Substitutions in a Minibinder Designed Against the Ribonuclease P Protein

The target was the protein component of ribonuclease P from Chloroflexota, part of the enzyme that trims the 5′ leader from precursor tRNA.

Target sequence: MPRPARLRRPEQFARVRRDGKTWAHPYFILNAARNRAGRSRAGFVVPKRFGKAHERNLAKRRMSEAIRLLWTYIVPGWDVVLVVRAPVLTVAFHDLERALADMLRRAHLWVTPLEQEATHVTPDRPGDHSPISTLLTPDTS

Its site combined a strand surface (Lys21 to His25, Ile29, Asn31 and Val83) with two loop prolines, Pro26 and Pro47, and three arginines, Arg17, Arg49 and Arg85. The 63-residue binder met this surface mainly through its first and third helices.

Starting binder sequence: MSPEDKEVERLENQLFKAMHRGESRERIIELYRKLLEAMKKAGIDDEELDQVRAAVEMYLSQQ

Computed backbone of the complex, before any changes:
């Protein structure tokens, strides 16, 4: 069961702001940039003006749970930062999840239904090709 | 919450909802300019200002 790798260091977030693209939704801002890690990573920003510490922690938890449930649908190799906005505390979780899925599709970070049915975990037989093939960058880094 | 922070929140909600509804370029630029002025008055840092700017630029590029 894949779990989202996390962005945690300030310079990682700064790189996504500098190099990435940004999409707005009433519930959150999505920033995304390609990375060199061979896997996608998620980061969360809850501005201090958002509210008290427990409110910020709850907002982060709701947002992180939404992206975790969608994680298998997300194209690998991207750093995705979610800047959480106040409505996240009060909207129904299903609406938050749907809004995030819709935004991932707009950002072209969503695996299409056909790609999903072909399973994104069914590569061209890892381990039996030349070192230069896509098998050269396994998800071990 | 300060009056400056309340004004930022009000304009921010207006802008993000307007973008979500697909409102006109002119309306978005108007709301953005008002929001930017309010954010500067409230002392909001450049990082957040830059995030709003990037979101507006992305919206306008898709119109």
């Amino acid at each position: 069961m894949p779990r989202p790798a996390r962005l945690r260091r300030p310079e990682q977030f700064a790189r996504v702001r500098r190099d990435g693209k940004t999409w707005a939704h009433p519930y959150f801002i999505l920033n995304a940039a390609r990375n060199r890690a061979g896997r996608s990573r998620a980061g969360f920003v809850v501005p201090k003006r958002f509210g008290k510490a427990h409110e910020r922690n709850l907002a982060k938890r709701r947002m992180s749970e939404a992206i975790r449930l969608l994680w298998t649908y997300i194209v690998p190799g991207w750093d995705v930062v979610l800047v959480v906005r106040a409505p996240v505390l009060t909207v129904a979780f299903h609406d938050l999840e749907r809004a995030l899925a819709d935004m991932l599709r707009r950002a072209h970070l969503w695996v299409t239904p056909l790609e999903q049915e072909a399973t994104h975990v069914t590569p061209d037989r890892p381990g039996d090709h030349s070192p230069i093939s896509t098998l050269l960058t396994p998800d071990t880094s | 919450m300060s009056p400056e922070d309340k004004e930022v929140e009000r304009l921010e909600n207006q802008l993000f909802k307007a973008m979500h509804r697909g409102e006109s370029r002119e309306r978005i630029i108007e709301l953005y300019r008002k929001l930017l002025e309010a954010m500067k008055k409230a002392g909001i840092d450049d990082e957040e200002l830059d995030q709003v700017r990037a979101a507006v630029e992305m919206y306008l590029s898709q119109q």

All structures and effects on binding described here came from a model, and none was measured in an assay. Each round altered the current lead, initially the starting design, and was judged against it.

Round 1. With F16E and E48D together, predicted affinity fell sharply. The binder's Phe16, in helix 1, had rested against the target's Ala24, Ile29 and Arg85, while its Glu48, in helix 3, had formed a salt bridge with Arg49. The variant could not be placed reliably. A charge on a largely nonpolar patch and a shortened acid were both plausible causes.

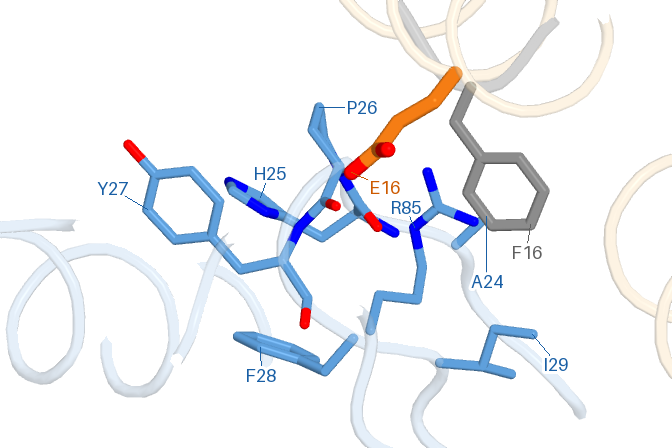
F16E, with the variant laid onto the earlier pose, shows the old side chain in gray, the new in orange and target residues including Ala24, Ile29 and Arg85 in blue. Each close-up shows one of several predicted models, with close polar atoms joined by dashes; the text follows the consensus of the predictions, so the two can differ.

Round 2. A55S was predicted to weaken binding greatly. Ala55, in helix 3, had only grazed the target's Thr22 and Ala24. Serine lay against Ile29 in a shifted pose, which brought helix 1 new contacts with Ala24 and His25 but cost helix 3 its salt bridge to Arg17 and packing on Thr22 and Trp23. Even a hydroxyl seemed hard to accommodate here.

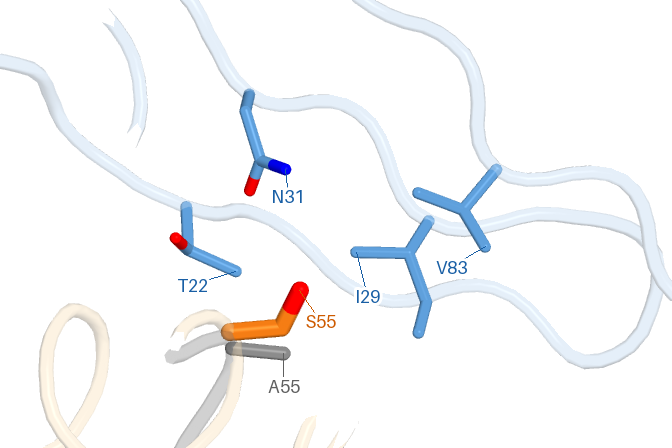
A55S is shown near the target's Thr22 and Ile29, with the old binder laid onto the new pose.

Round 3. The pair I44D and Q51L came out behind in the prediction. In the binder's loop, Asp44 replaced isoleucine's packing on the target's Arg49 with a salt bridge. In helix 3, Leu51 settled against Ile29 and Val83, which glutamine had only brushed. Other contacts formed around Arg49, but its bridge to the binder's Glu12 disappeared. Neither substitution could be blamed individually.

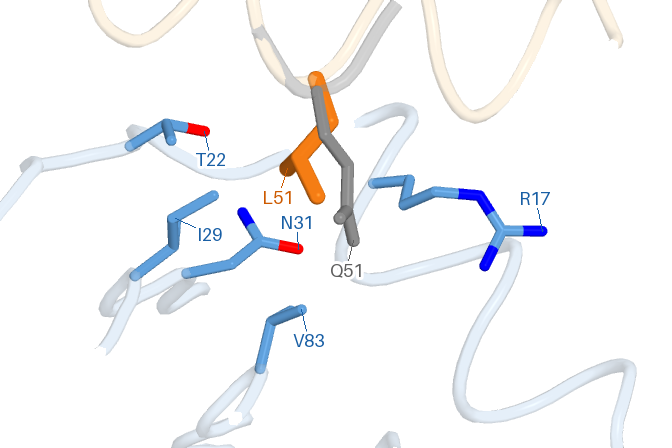
Q51L is shown among the target's Arg17, Ile29 and Val83.

Round 4. F16D alone caused a steep fall in predicted affinity. As in round 1, the model found no dependable pose. A short, charged side chain presumably could not replace the ring covering the target's Ala24 and Ile29.

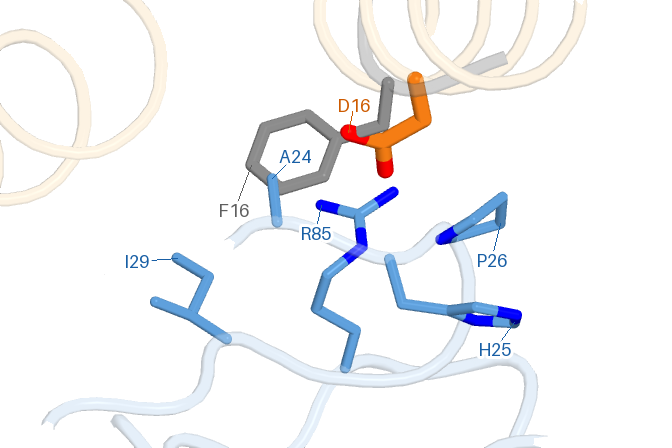
F16D is shown beside the target's Ala24, Ile29 and Arg85, with the variant laid onto the earlier pose.

Round 5. F16Y was predicted to impair binding severely. Tyrosine kept phenylalanine's contacts with the target's Ala24, Ile29 and Arg85, although elsewhere the binder's Glu47 lost its salt bridge to Arg17. The local contacts did not explain so large a loss; possibly the patch tolerated added polarity poorly, even on a ring.

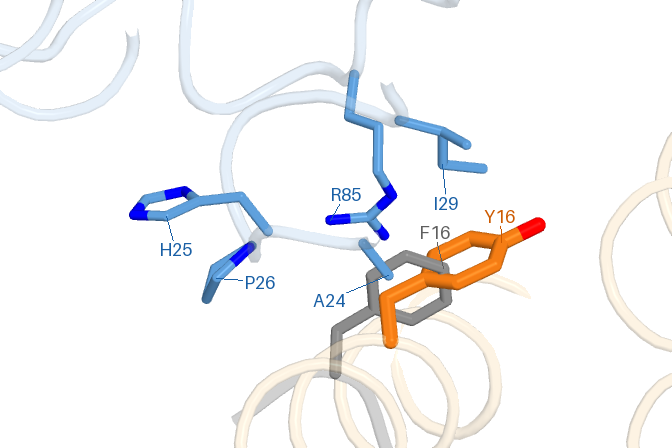
F16Y is shown with the target's Ala24, Ile29 and Arg85.

Round 6. Predicted affinity fell with E48L. Glutamate had both lain against the target's Arg49 and paired with its charge, whereas leucine scarcely reached it. This suggested that the position needed a partner for the positive guanidinium group.

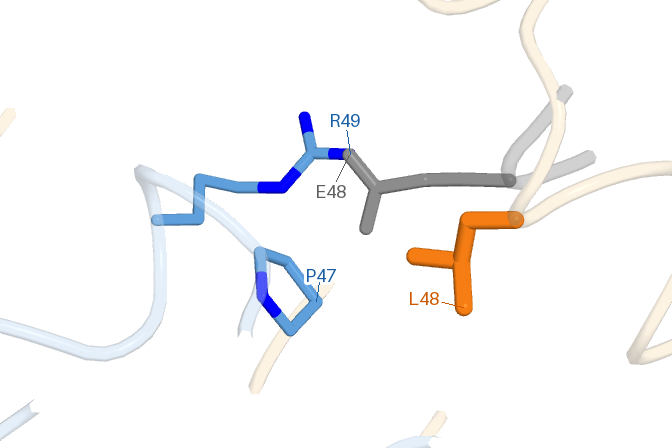
E48L is shown near the target's Pro47 and Arg49.

Round 7. L49Q with Q51L was predicted to strengthen binding, and this variant became the current lead. Binder position 49, in helix 3, made no lasting target contact before or after. Leu51 now packed against the target's Arg17 and Asn31, while the binder's Phe16 gained contact with Pro26 and its Ala55 with Ala24. Leucine may have filled the interface better, but it had also appeared in the unfavorable pair of round 3, and its contribution was never isolated.

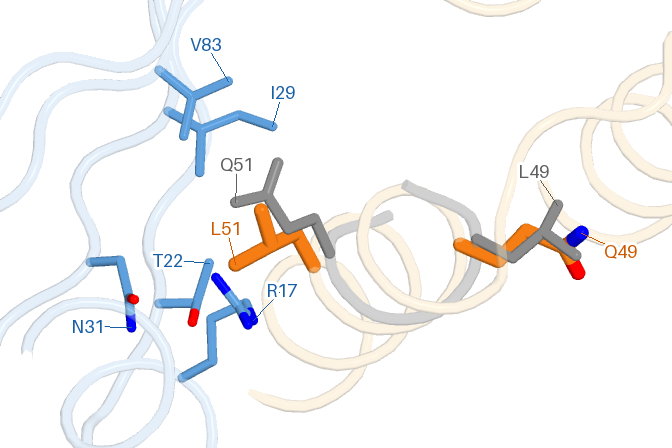
Q51L, made with L49Q, is shown among the target's Arg17, Ile29 and Asn31.

Round 8. H20Q came out behind the current lead in the prediction. Like histidine, glutamine at this helix 1 position touched the target's Pro26, and it added a hydrogen bond to His25. The contacts left the loss unexplained, though a flat ring may have suited proline better.

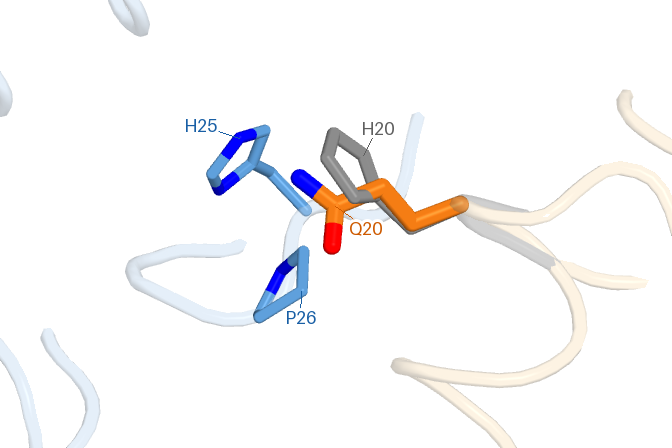
H20Q is shown beside the target's His25 and Pro26, with the old binder laid onto the new pose.

Round 9. Combining H20Q with E47D was predicted to weaken binding markedly. Gln20 behaved as before. In helix 3, Asp47 kept the salt bridge to the target's Arg17 but lost glutamate's packing against it. Since H20Q alone had cost less, the shorter acid probably added to the penalty.

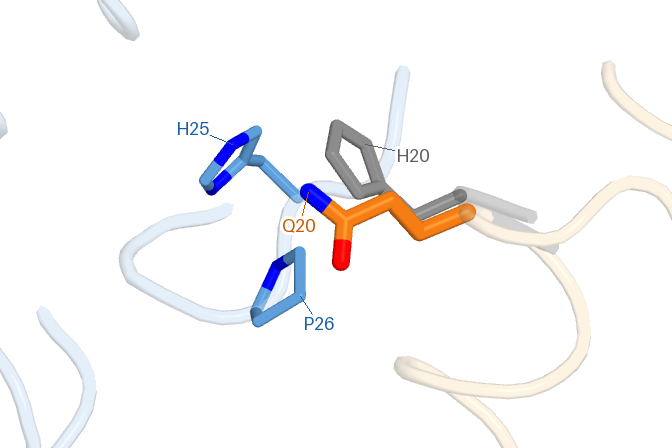
H20Q is shown with the target's His25 and Pro26.

Round 10. M58Q lowered predicted affinity. Methionine, in helix 3, had spanned the target's Lys21, Thr22 and Trp23, and glutamine retained only the last two. A flexible nonpolar chain apparently covered this strand better than an amide.

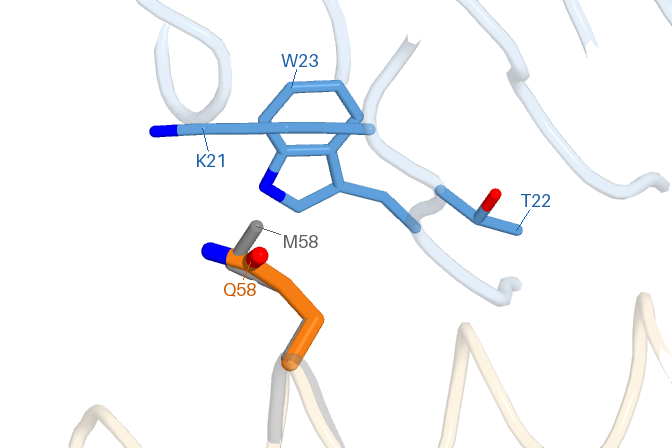
M58Q is shown against the target's Lys21, Thr22 and Trp23.

Round 11. Under E12D, predicted affinity dropped substantially. Glu12, in helix 1, had bridged the target's Arg49 and Arg85, but aspartate reached only Arg85. Among other rearrangements, the binder's Asn13 lost its hydrogen bond to Arg85. With the charge conserved, the missing methylene was the likely cause.

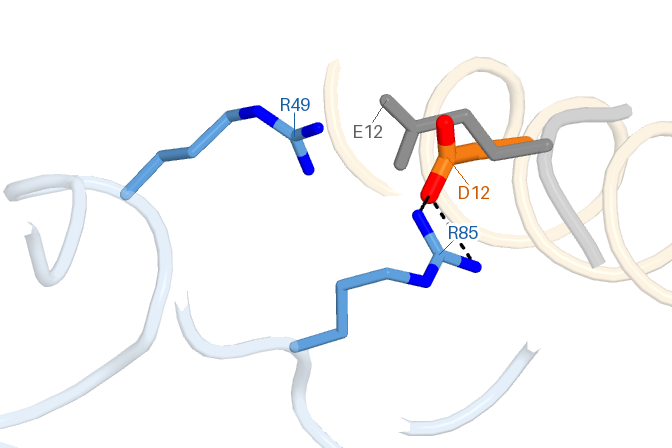
E12D is shown with the target's Arg49 and Arg85.

Round 12. K17E with H20Q left predicted affinity about unchanged, and the current lead was kept. In helix 1, Glu17 packed against the target's Pro26, which lysine had hardly touched, and Gln20 also stayed on that proline. K17E may therefore have offset the cost of H20Q, perhaps aided by the target's positive charge.

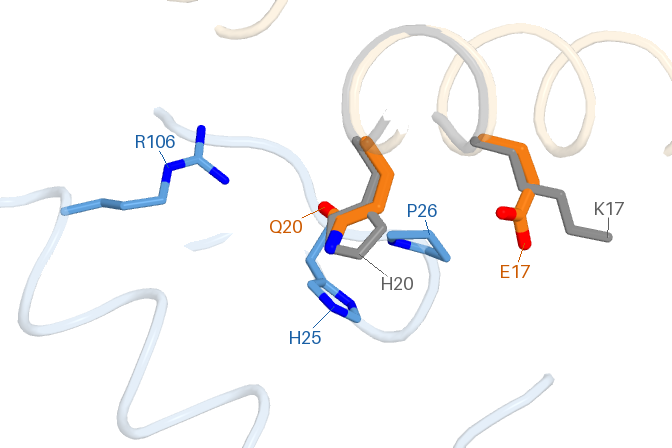
H20Q, made with K17E, is shown near the target's His25, Pro26 and Arg106.

Round 13. E47Q with L51T came out roughly level in the prediction and was not retained. Gln47 exchanged the salt bridge to the target's Arg17 for a hydrogen bond while preserving the packing. Thr51 touched Ile29 instead of Arg17 and Asn31. Read alongside round 9, this hinted that length mattered more than charge at binder position 47, although both rounds involved a second substitution.

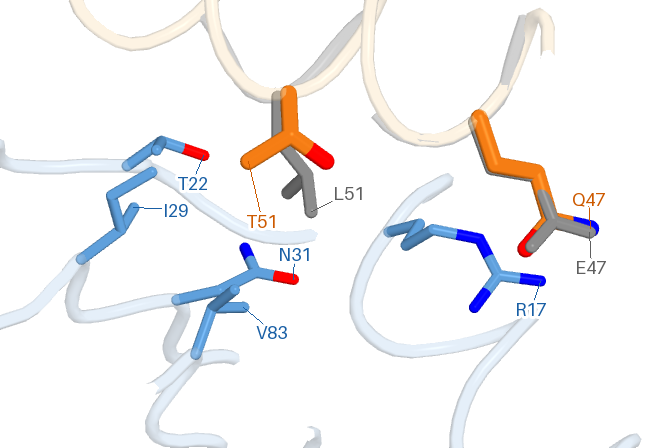
L51T, made with E47Q, is shown among the target's Arg17, Ile29 and Asn31.

Round 14. E48H with L51A was predicted to impair binding heavily. His48 held no stable contact where glutamate had engaged the target's Pro47 and Arg49, and Ala51 gave up Arg17 and Asn31, merely skimming Ile29. Arg49 found other partners but lost the binder's Glu12. Both the missing charge and the reduced bulk could have contributed.

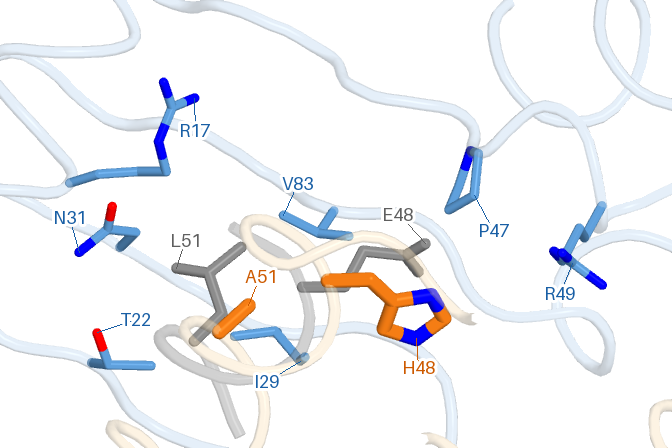
L51A, made with E48H, is shown with target residues including Arg17, Ile29, Asn31 and Arg49.

Round 15. A55T fell far behind in the prediction. Alanine had sat against the target's Ala24; threonine, like serine earlier, moved onto Ile29 as the pose shifted. Helix 1 again gained contacts with Ala24 and His25, while the binder's Glu47 and Leu51 lost their packing on Arg17. The repeated displacement suggested that this position had little room for a larger, polar group.

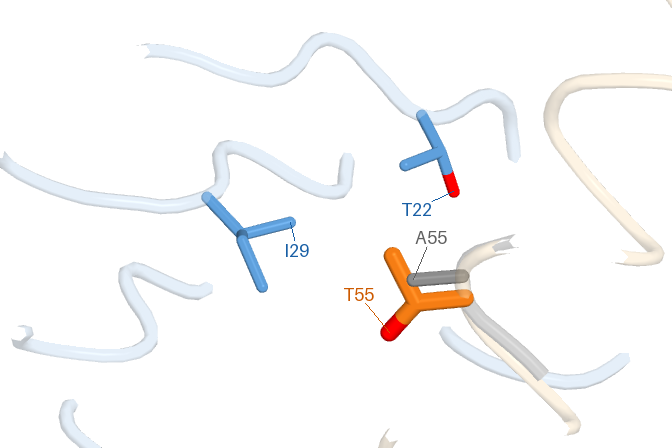
A55T is shown near the target's Thr22 and Ile29, with the old binder laid onto the new pose.

Round 16. Predicted affinity rose with E12Q, which was carried forward. In place of two salt bridges, Gln12 hydrogen-bonded to the target's Arg49 and packed against Arg85, while the binder's Glu9, one turn away, took up bridges to both. Contacts with Pro47 and Thr22 were lost elsewhere. Unlike aspartate, glutamine preserved the reach of glutamate, and its neutrality may have let Glu9 approach without repulsion.

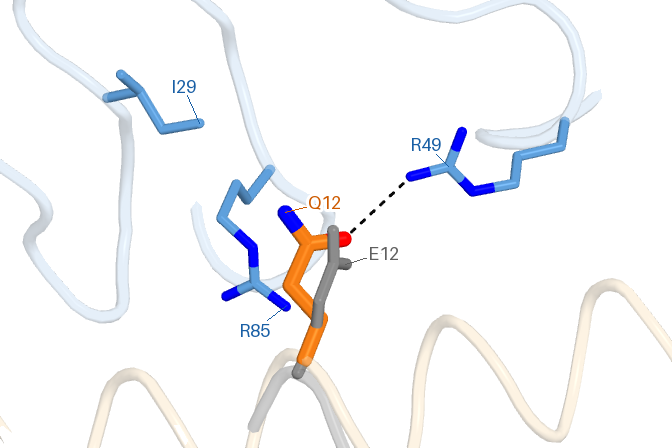
E12Q is shown with the target's Ile29, Arg49 and Arg85.

The best design thus carried E12Q, L49Q and Q51L. Its interface was modelled with confidence, and it was predicted to bind far more strongly than the starting design.

Final binder sequence: MSPEDKEVERLQNQLFKAMHRGESRERIIELYRKLLEAMKKAGIDDEEQDLVRAAVEMYLSQQ

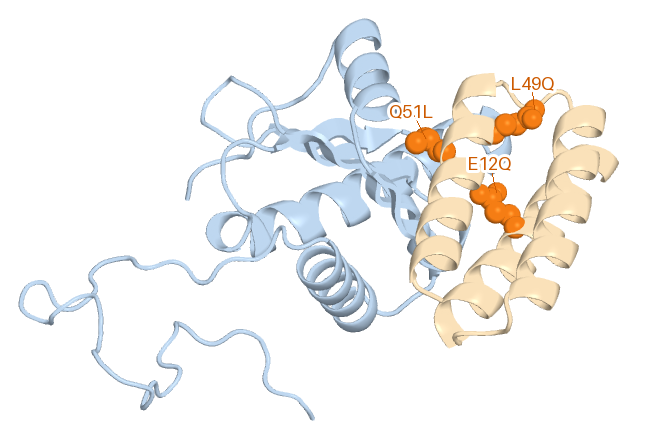
The final complex shows the target in pale blue and the binder in pale orange, with side chains that differ from the start as orange spheres.

Overall, the predictions favored nonpolar side chains over the target's strands: Phe16 on Ala24 and Ile29, a small Ala55 near Ala24, and Met58 along Lys21 and Trp23. Leucine suited binder position 51, though threonine was tolerated alongside Gln47, and His20 was preferred at the target's Pro26 unless Glu17 accompanied its replacement. Around the target's arginines, the predictions favored long polar side chains: Glu48 for Arg49, Gln12 with Glu9 for Arg49 and Arg85, and glutamate or possibly glutamine at position 47 for Arg17. They argued against shortening these residues to aspartate, removing the acid at position 48, or adding polarity at positions 16, 55 and 58.